The target was a tetratricopeptide repeat protein from Streptomyces, or possibly one domain of it, built from repeating pairs of helices. Its binding site spread across several of those helices and mixed polar side chains with small hydrophobic patches.

The target sequence: YHELGVVAQDRGRLEDAEDWYRKSLTINEDLDNRHGMASTYHQLGVVAQLRGRLEDAEDWYRKSLTINEDLDNRPGMASTYHQLGVVAQLRGRLEDAEDWYRKSLTI

The starting design, an 89-residue minibinder: SFRRRVEKLRRLAREKVKNPGRLERLLDRLERVIEELREGSLQAIVRFYSILYLINDVAGNDPEAEPIAEEVERIYEEIERERRRRRRR

In silico complex, binder last:
Amino acid sequence: YHELGVVAQDRGRLEDAEDWYRKSLTINEDLDNRHGMASTYHQLGVVAQLRGRLEDAEDWYRKSLTINEDLDNRPGMASTYHQLGVVAQLRGRLEDAEDWYRKSLTI
Amino acid sequence: SFRRRVEKLRRLAREKVKNPGRLERLLDRLERVIEELREGSLQAIVRFYSILYLINDVAGNDPEAEPIAEEVERIYEEIERERRRRRRR
């Protein structure tokens, strides 16, 4: 299901992409696949952001970030920090955006 | 030039990575957003980091993919540097 979400996202079918990622998330939760959950949360954040759902995007990215911190997945943390910075910037939260971008650069 | 660097990374994936198909598809996605990245499109930047996240997932499971992930990051840094120098007017 994760790969079907990726294909739908590339084709601009963002509602379909969200549906596939949510199905993937359910399976990852049932399997206790924390790495898969973090990846799927991040991609859900991307889909929400591209749809203009900035509050939802932040929620998804924070869920991904929490898991990546627990896993010490530094590359995942860096990418997620950057995405949170973009969301904060689009929401007019420029000080928050700068803080997120600095975390991305230092990790 | 950036497209040629991505094409070289696809060949490197085929040579070195155990299961290269996913990484090749991700590099295809990267190639498709390069021109929008050069223009500074915010949507392209969001898509780039989505792709980078997944490339790093591959690298976490296959050390042979790690140099590819690092080169993708360098390509992005050079695109950003070029954009800043070219767009100051």
């Amino acid at each position: 299901y994760h790969e079907l979400g990726v294909v739908a996202q590339d084709r601009g079918r963002l509602e379909d992409a969200e549906d596939w990622y949510r199905k993937s998330l359910t399976i990852n939760e049932d399997l206790d696949n924390r790495h898969g959950m973090a990846s799927t949360y991040h991609q859900l954040g991307v889909v929400a952001q591209l749809r203009g759902r900035l509050e939802d995007a932040e929620d998804w990215y924070r869920k991904s970030l929490t898991i990546n911190e627990d896993l010490d997945n530094r590359p995942g943390m860096a990418s997620t920090y950057h995405q949170l910075g973009v969301v904060a910037q689009l929401r007019g939260r420029l000080e928050d955006a700068e803080d997120w971008y600095r975390k991305s650069l230092t990790i | 030039s950036f497209r040629r660097r991505v094409e070289k990374l696809r060949r490197l994936a085929r040579e070195k990575v155990k299961n290269p198909g996913r990484l090749e598809r991700l590099l295809d996605r990267l190639e498709r957003v390069i021109e929008e990245l050069r223009e500074g499109s915010l949507q392209a930047i969001v898509r780039f980091y989505s792709i980078l996240y997944l490339i790093n997932d591959v690298a976490g499971n296959d050390p042979e993919a790690e140099p590819i992930a690092e080169e993708v990051e360098r390509i992005y840094e050079e695109i950003e540097r070029e954009r800043r120098r070219r767009r100051r007017r």

Every structure and every effect on binding described here was computed, and none was measured.

At the start, the binder's third helix made most of the contacts, running from L42, against the target's V86 and L90, to D57, beside the target's H35 and S39. Its second helix added salt bridges to the target's E3 and D10. Each round changed the best design so far and was compared with it.

The first round tried I45T+D57E. The binder's I45 only grazed the target's H82, while D57 hydrogen-bonded to the target's H35 and S39. The pair was a predicted improvement on the starting design and was carried forward. T45 formed a hydrogen bond with H82, and the longer E57 kept the bond to S39 but let go of H35. A small hydroxyl side chain plausibly suited the histidine better than a hydrocarbon did, though the gain could not be assigned to either change alone.

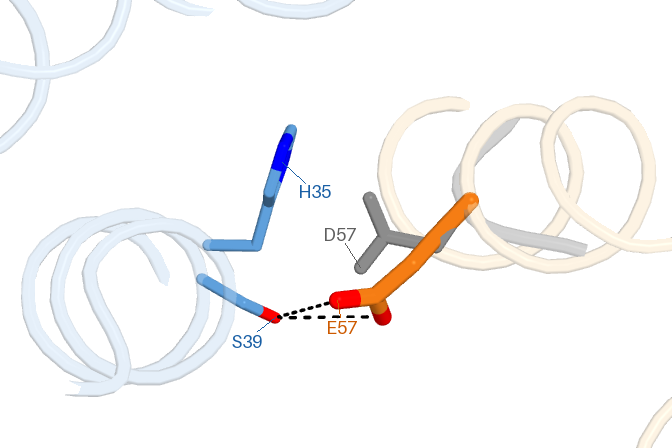
D57E with the target's H35 and S39, showing the old side chain in gray, the new one in orange and target residues in blue. Dashes in these pictures mark polar contacts in a single prediction; a bond that most other predictions lack is treated as absent in the text.

Next came V46T+I55L+E82R. The binder's V46 lay against the target's V46, Q49 and V86, with a backbone hydrogen bond to Q83, while I55 and E82 had no lasting contact. The changes left the modelled complex about as stable as before and were not kept. T46 gained a hydrogen bond to Q49 but lost V86, and T45 lost its bond to H82. Threonine has nearly the shape of valine, which may explain why it was tolerated.

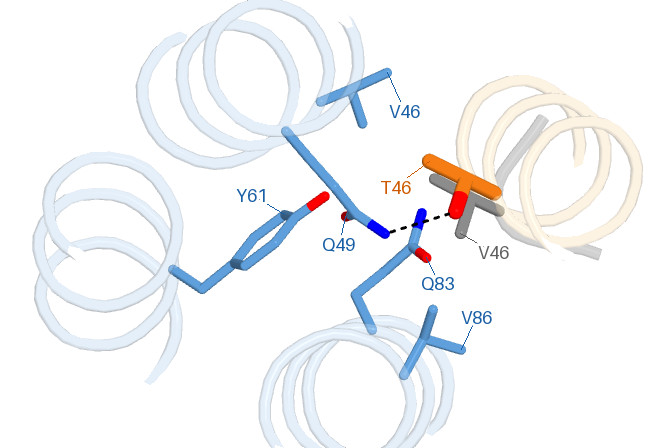
V46T with the target's V46, Q49, Y61, Q83 and V86.

In R22D+Y53R, the binder's R22 had only brushed the target's H2 and E3. Y53 had rested against the target's S39, H42, G76 and S79 and hydrogen-bonded to N68. With both changes in the binder, predicted affinity fell sharply, and no reliable binding arrangement emerged. Replacing a flat ring with a flexible, charged chain seemed the likelier cause, given how much the tyrosine touched.

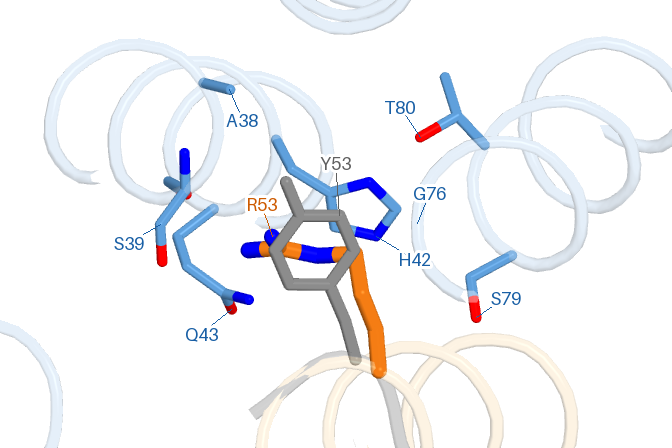
Y53R, laid onto the earlier design's pose, with the target's A38, S39, H42, Q43, G76, S79 and T80.

R29E+V46A+E57D altered the binder's salt bridge to the target's D10, its valine against Q49 and V86, and its hydrogen bond to S39. Against the best design so far, predicted binding was much weaker. E29 placed a negative charge beside D10, and A46 held on only to Q49, while D57 still bonded to S39. Charge repulsion and lost packing could both have contributed.

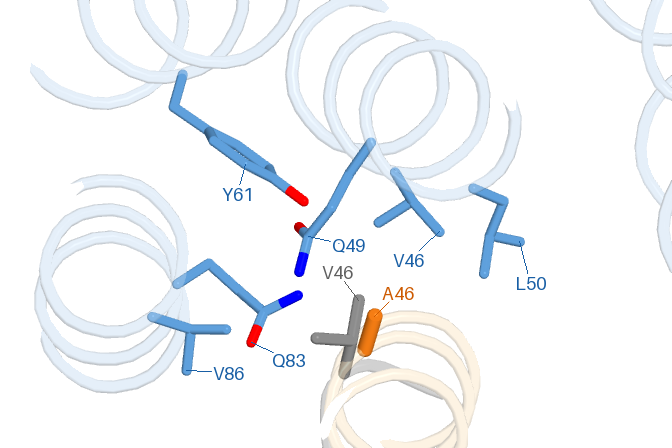
V46A with the target's V46, Q49, L50, Y61, Q83 and V86.

Y53W+L54Q replaced the binder's tyrosine near the target's H42 and N68, along with the leucine that leaned on the target's H2 and Q43. This was a large predicted regression, with no dependable placement of the binder. Tryptophan may have been too bulky for the tyrosine's space, or glutamine a poor substitute for leucine's hydrophobic surface.

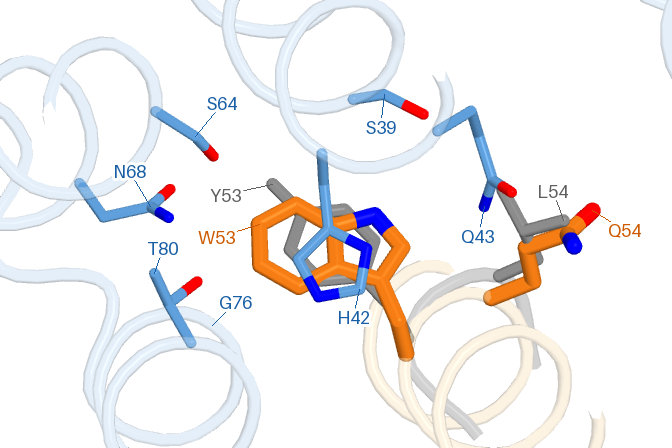
Y53W+L54Q with the target's S39, H42, Q43, S64, N68, G76 and T80.

N56L changed a single binder residue that sat against the target's P75. It destabilized the modelled complex. Leucine still touched P75, but the binder's T45 lost its bond to H82, V46 lost V86, and Y53 lost S79. A hydrophobic residue might seem a natural partner for proline, yet this one appeared to disturb the seating of the whole helix.

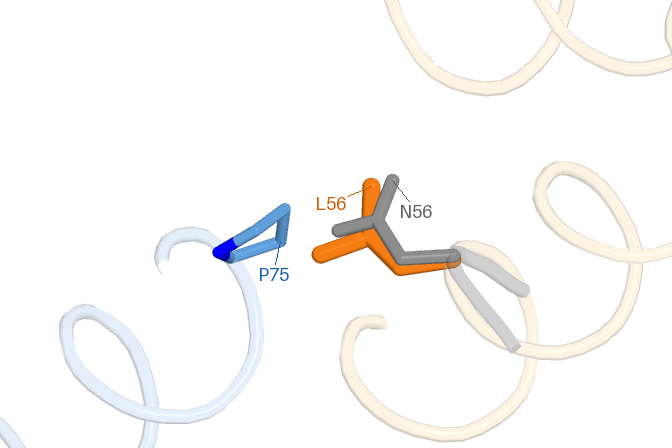
N56L with the target's P75.

N19D+R83V+R88H involved a loop and the binder's fourth helix, at positions with no steady hold on the target. With these changes, predicted affinity rose, and all three were carried forward. The new residues made no lasting target contact either, so the contacts did not explain the gain.

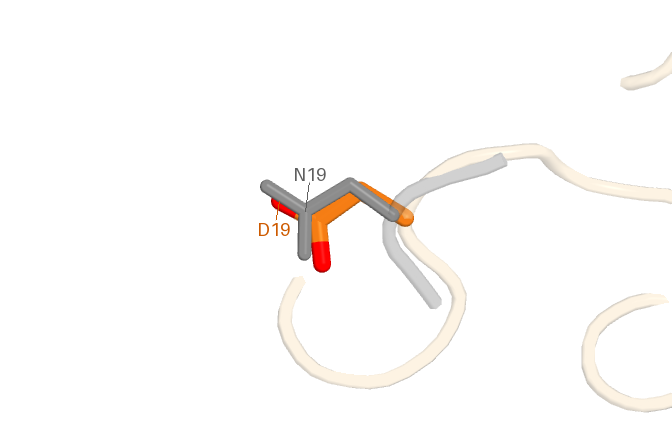
N19D, with no target residue close enough to be drawn.

R4E reversed a charge on the binder's first helix, where the arginine had no regular partner on the target. Predicted binding was equivalent to that of the best design so far, which stayed in place. E4 made no contact either, and Y53 lost a hydrogen bond to the backbone of the target's S39 at no evident cost. Making the binder more negative was therefore not enough in itself.

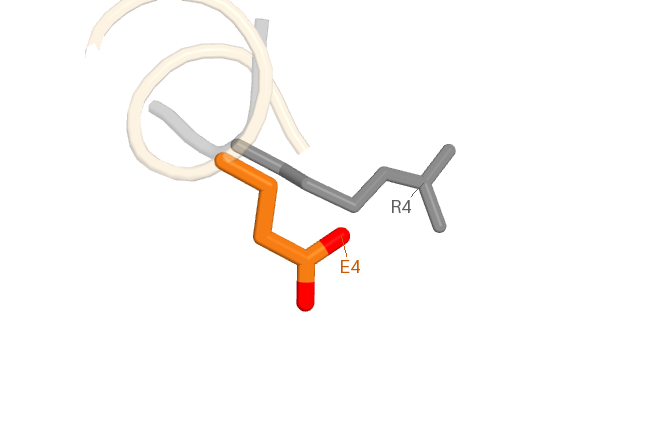
R4E, with no target residue close enough to be drawn.

V46I+Y49E+Y53R ran along one face of the binder's third helix. V46 had touched the target's Q49 and V86, Y49 its S79 and H82, and Y53 the surface around H42. The result was a steep predicted regression, and the binder could not be placed with confidence. Turning both rings into charged chains probably removed much of the close-fitting surface, and the effect of isoleucine could not be separated out.

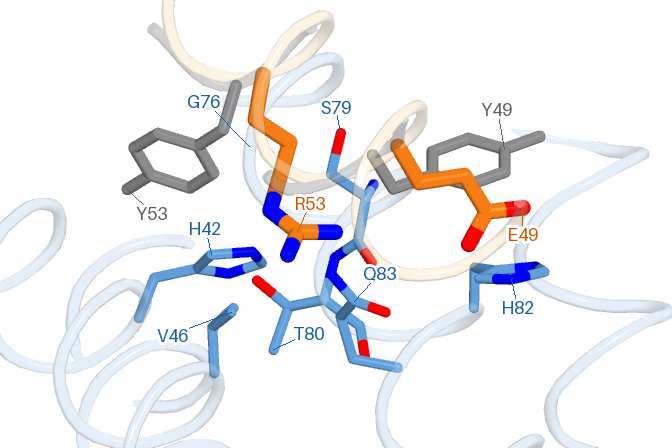
Y53R and Y49E, laid onto the earlier design's pose, with the target's H42, V46, G76, S79, T80, H82 and Q83.

R29Q replaced the second-helix arginine that lay against the target's V6 and formed a salt bridge with D10. It stabilized the modelled complex and was carried forward. Q29 still touched D10, while the binder's S50 gained a hydrogen bond to the target's Q9 and L54 came up against V6. The shorter, neutral side chain may have let the third helix settle closer, without the repulsion glutamate would bring. In the resulting design, the binder's R32 formed a salt bridge with D10.

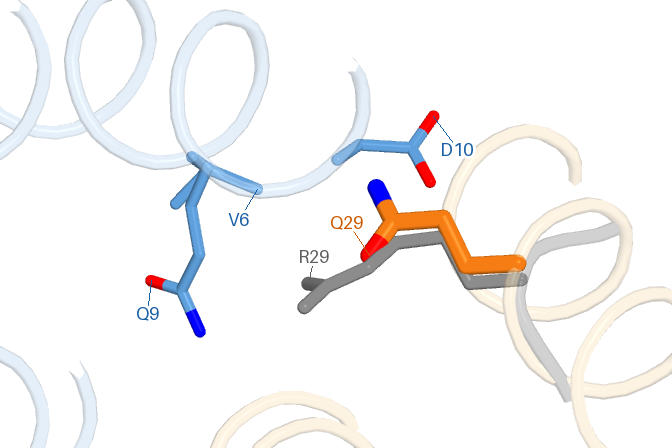
R29Q with the target's V6, Q9 and D10.

Then came S50T+Y53I. The binder's S50 hydrogen-bonded to the target's Q9 and Q43 and touched its V46, while Y53 remained beside H42 and bonded to N68. With this pair in the binder, predicted affinity dropped steeply, and no trustworthy complex was found. Isoleucine offered neither ring nor hydroxyl, and threonine's extra methyl may have crowded the serine's position.

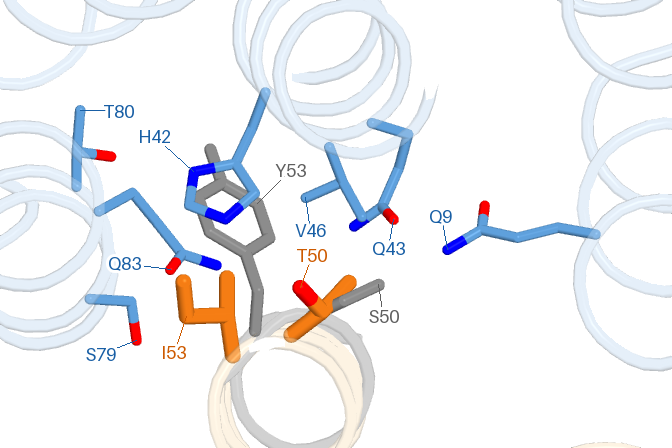
Y53I and S50T, laid onto the earlier design's pose, with the target's Q9, H42, Q43, V46, S79, T80 and Q83.

T45I+Y53F+L54A replaced binder residues that bonded to the target's H82, bonded to its N68, and lay against its V6 and Q43, respectively. Compared with the best design so far, binding was predicted to be far weaker, and the binder's position became uncertain. Keeping a ring at 53 was not sufficient here. Either missing hydroxyl, or the space left by alanine, might have been responsible.

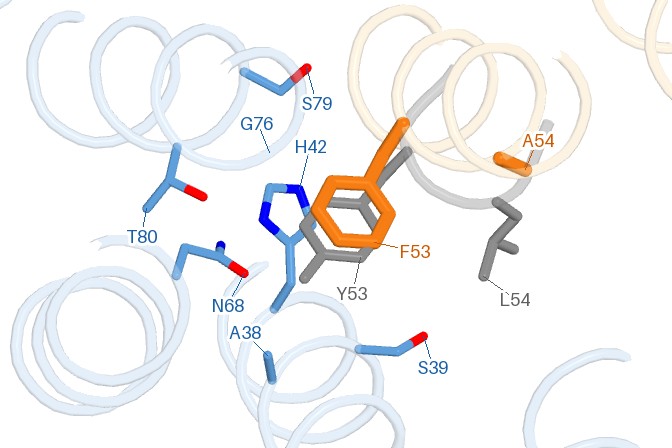
Y53F+L54A with the target's A38, S39, H42, N68, G76, S79 and T80.

T45H+N56V changed the binder's contacts with the target's H82 and P75. It was a major predicted regression. H45 made only glancing contact with H82, V56 stayed against P75, and the binder's V46 lost V86. Histidine may have been too large to take threonine's place, while valine repeated the earlier move toward a hydrophobic residue at 56.

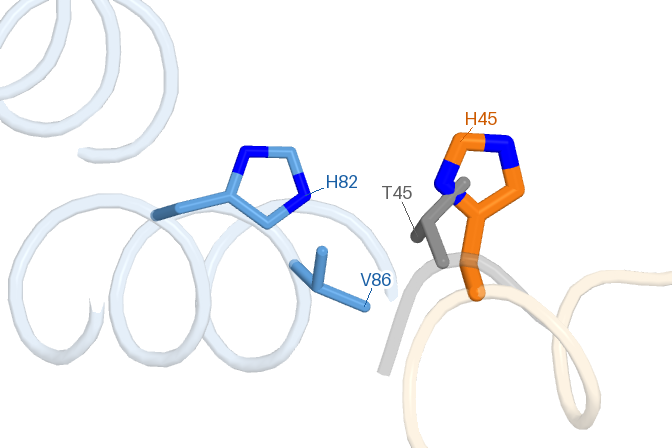
T45H with the target's H82 and V86.

V46H+S50V+E57H reached along the binder's third helix, where V46 met the target's Q49 and V86, S50 bonded to Q9 and Q43, and E57 bonded to S39. The combination greatly destabilized the modelled complex, leaving no credible arrangement. Valine could not make serine's side-chain hydrogen bonds, and either histidine may have fitted poorly.

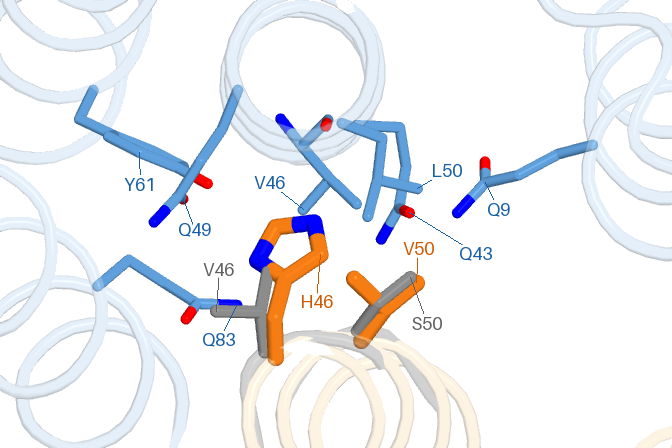
V46H and S50V, laid onto the earlier design's pose, with the target's Q9, Q43, V46, Q49, L50, Y61 and Q83.

T45Y, made alone, replaced the binder's threonine that hydrogen-bonded to the target's H82. With it in place, predicted affinity fell a long way. Y45 found no steady contact, its hydroxyl presumably held too far out to serve as threonine's had. Since the V46T round had lost the same bond at little cost, the ring's bulk probably mattered too.

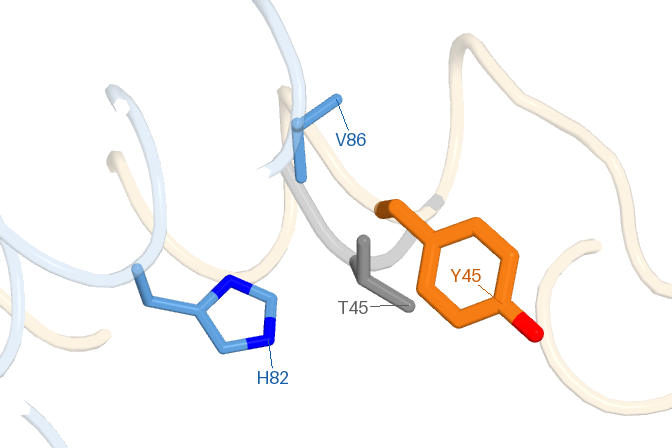
T45Y with the target's H82 and V86.

V46M lengthened the binder's side chain that nestled against the target's Q49 and V86. Predicted binding was weaker than for the best design so far. Methionine kept the backbone bond to Q83 but traded Q49 and V86 for the target's V46, L50 and Q83, and the binder's L42 picked up Q89. The new contacts did not compensate, suggesting that a compact, branched shape fitted better.

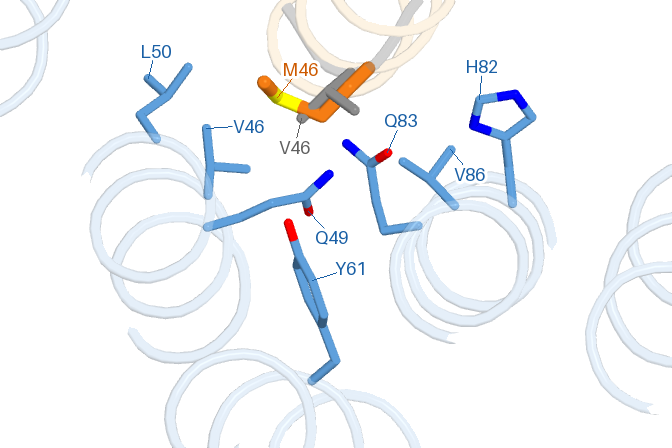
V46M with the target's V46, Q49, L50, Y61, H82, Q83 and V86.

R32E+L54Y changed the binder's arginine paired with the target's D10 and its leucine against the target's V6 and Q43. This was a severe predicted regression. E32 lost touch with the target, while Y54 kept the leucine's partners and added a hydrogen bond to H2. Elsewhere, the binder lost its bonds to H82 and Q9 and its contact with V86. The missing salt bridge, a helix displaced by the larger ring, or both could account for the decline.

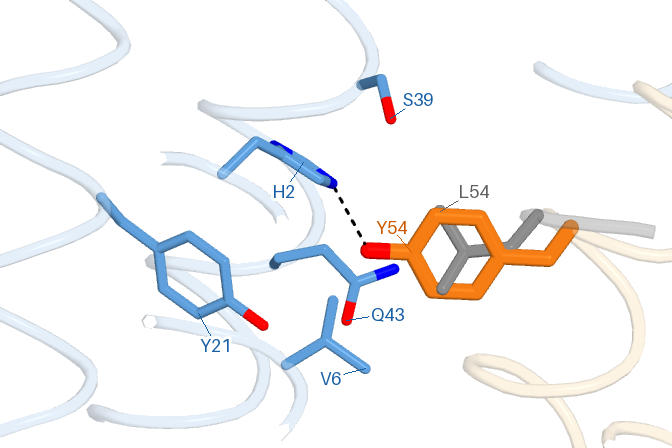
L54Y with the target's H2, V6, Y21, S39 and Q43.

R22E reversed the charge of a second-helix residue that now formed a salt bridge with the target's E3. It left the modelled complex essentially as stable as before and was not kept. E22 sat near the like charge of E3 without an evident penalty, perhaps because water could screen charges there. This also pointed toward Y53R as the main problem in R22D+Y53R.

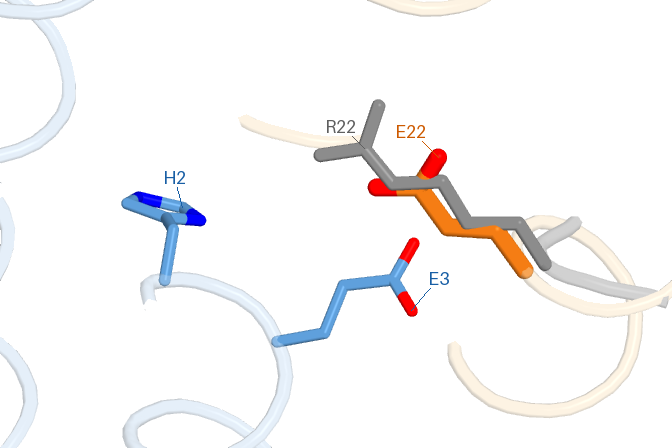
R22E with the target's H2 and E3.

The best design overall carried N19D+R29Q+I45T+D57E+R83V+R88H. It was predicted to bind far better than the start, with a confidently modelled interface.

Its sequence: SFRRRVEKLRRLAREKVKDPGRLERLLDQLERVIEELREGSLQATVRFYSILYLINEVAGNDPEAEPIAEEVERIYEEIEREVRRRRHR

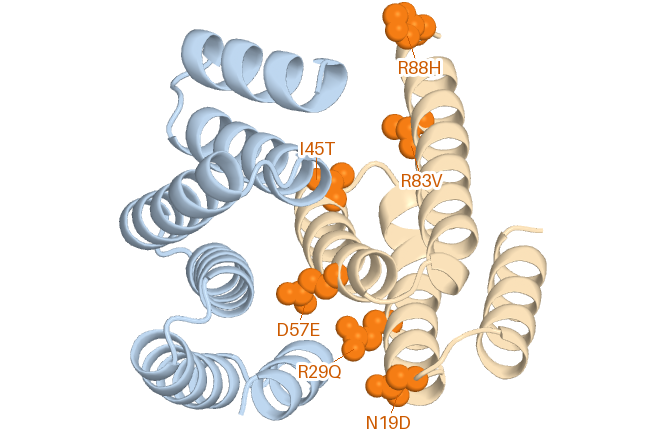
The whole final complex, with the target in pale blue, the binder in pale orange and the side chains that differ from the start as orange spheres.

For this target, the predictions favored a binder whose third helix carried the interface with closely fitted side chains. They favored tyrosine at binder position 53, with its ring against the target's H42 and G76 and a hydrogen bond to N68. Every variant that replaced it lost a reliable placement, although each carried other changes too. Around it, the preferred set was small, polar threonine at 45 for the target's H82, compact valine at 46 for Q49 and V86, serine at 50 for Q9 and Q43, and asparagine at 56 beside P75. Y49, L54 and E57 completed that face, with less direct evidence for each, while the binder's L42 and Q43 were never varied.

On the binder's second helix, the predictions favored neutral glutamine at 29 and keeping arginine at 32 for the target's D10, while either charge was tolerated at 22. The changes to avoid were a large ring at 45, a long side chain at 46, leucine at 56 and, less certainly, other hydrophobic residues at 56 or acidic ones near D10. A new contact was predicted to be worth little when the rest of the helix lost its fit.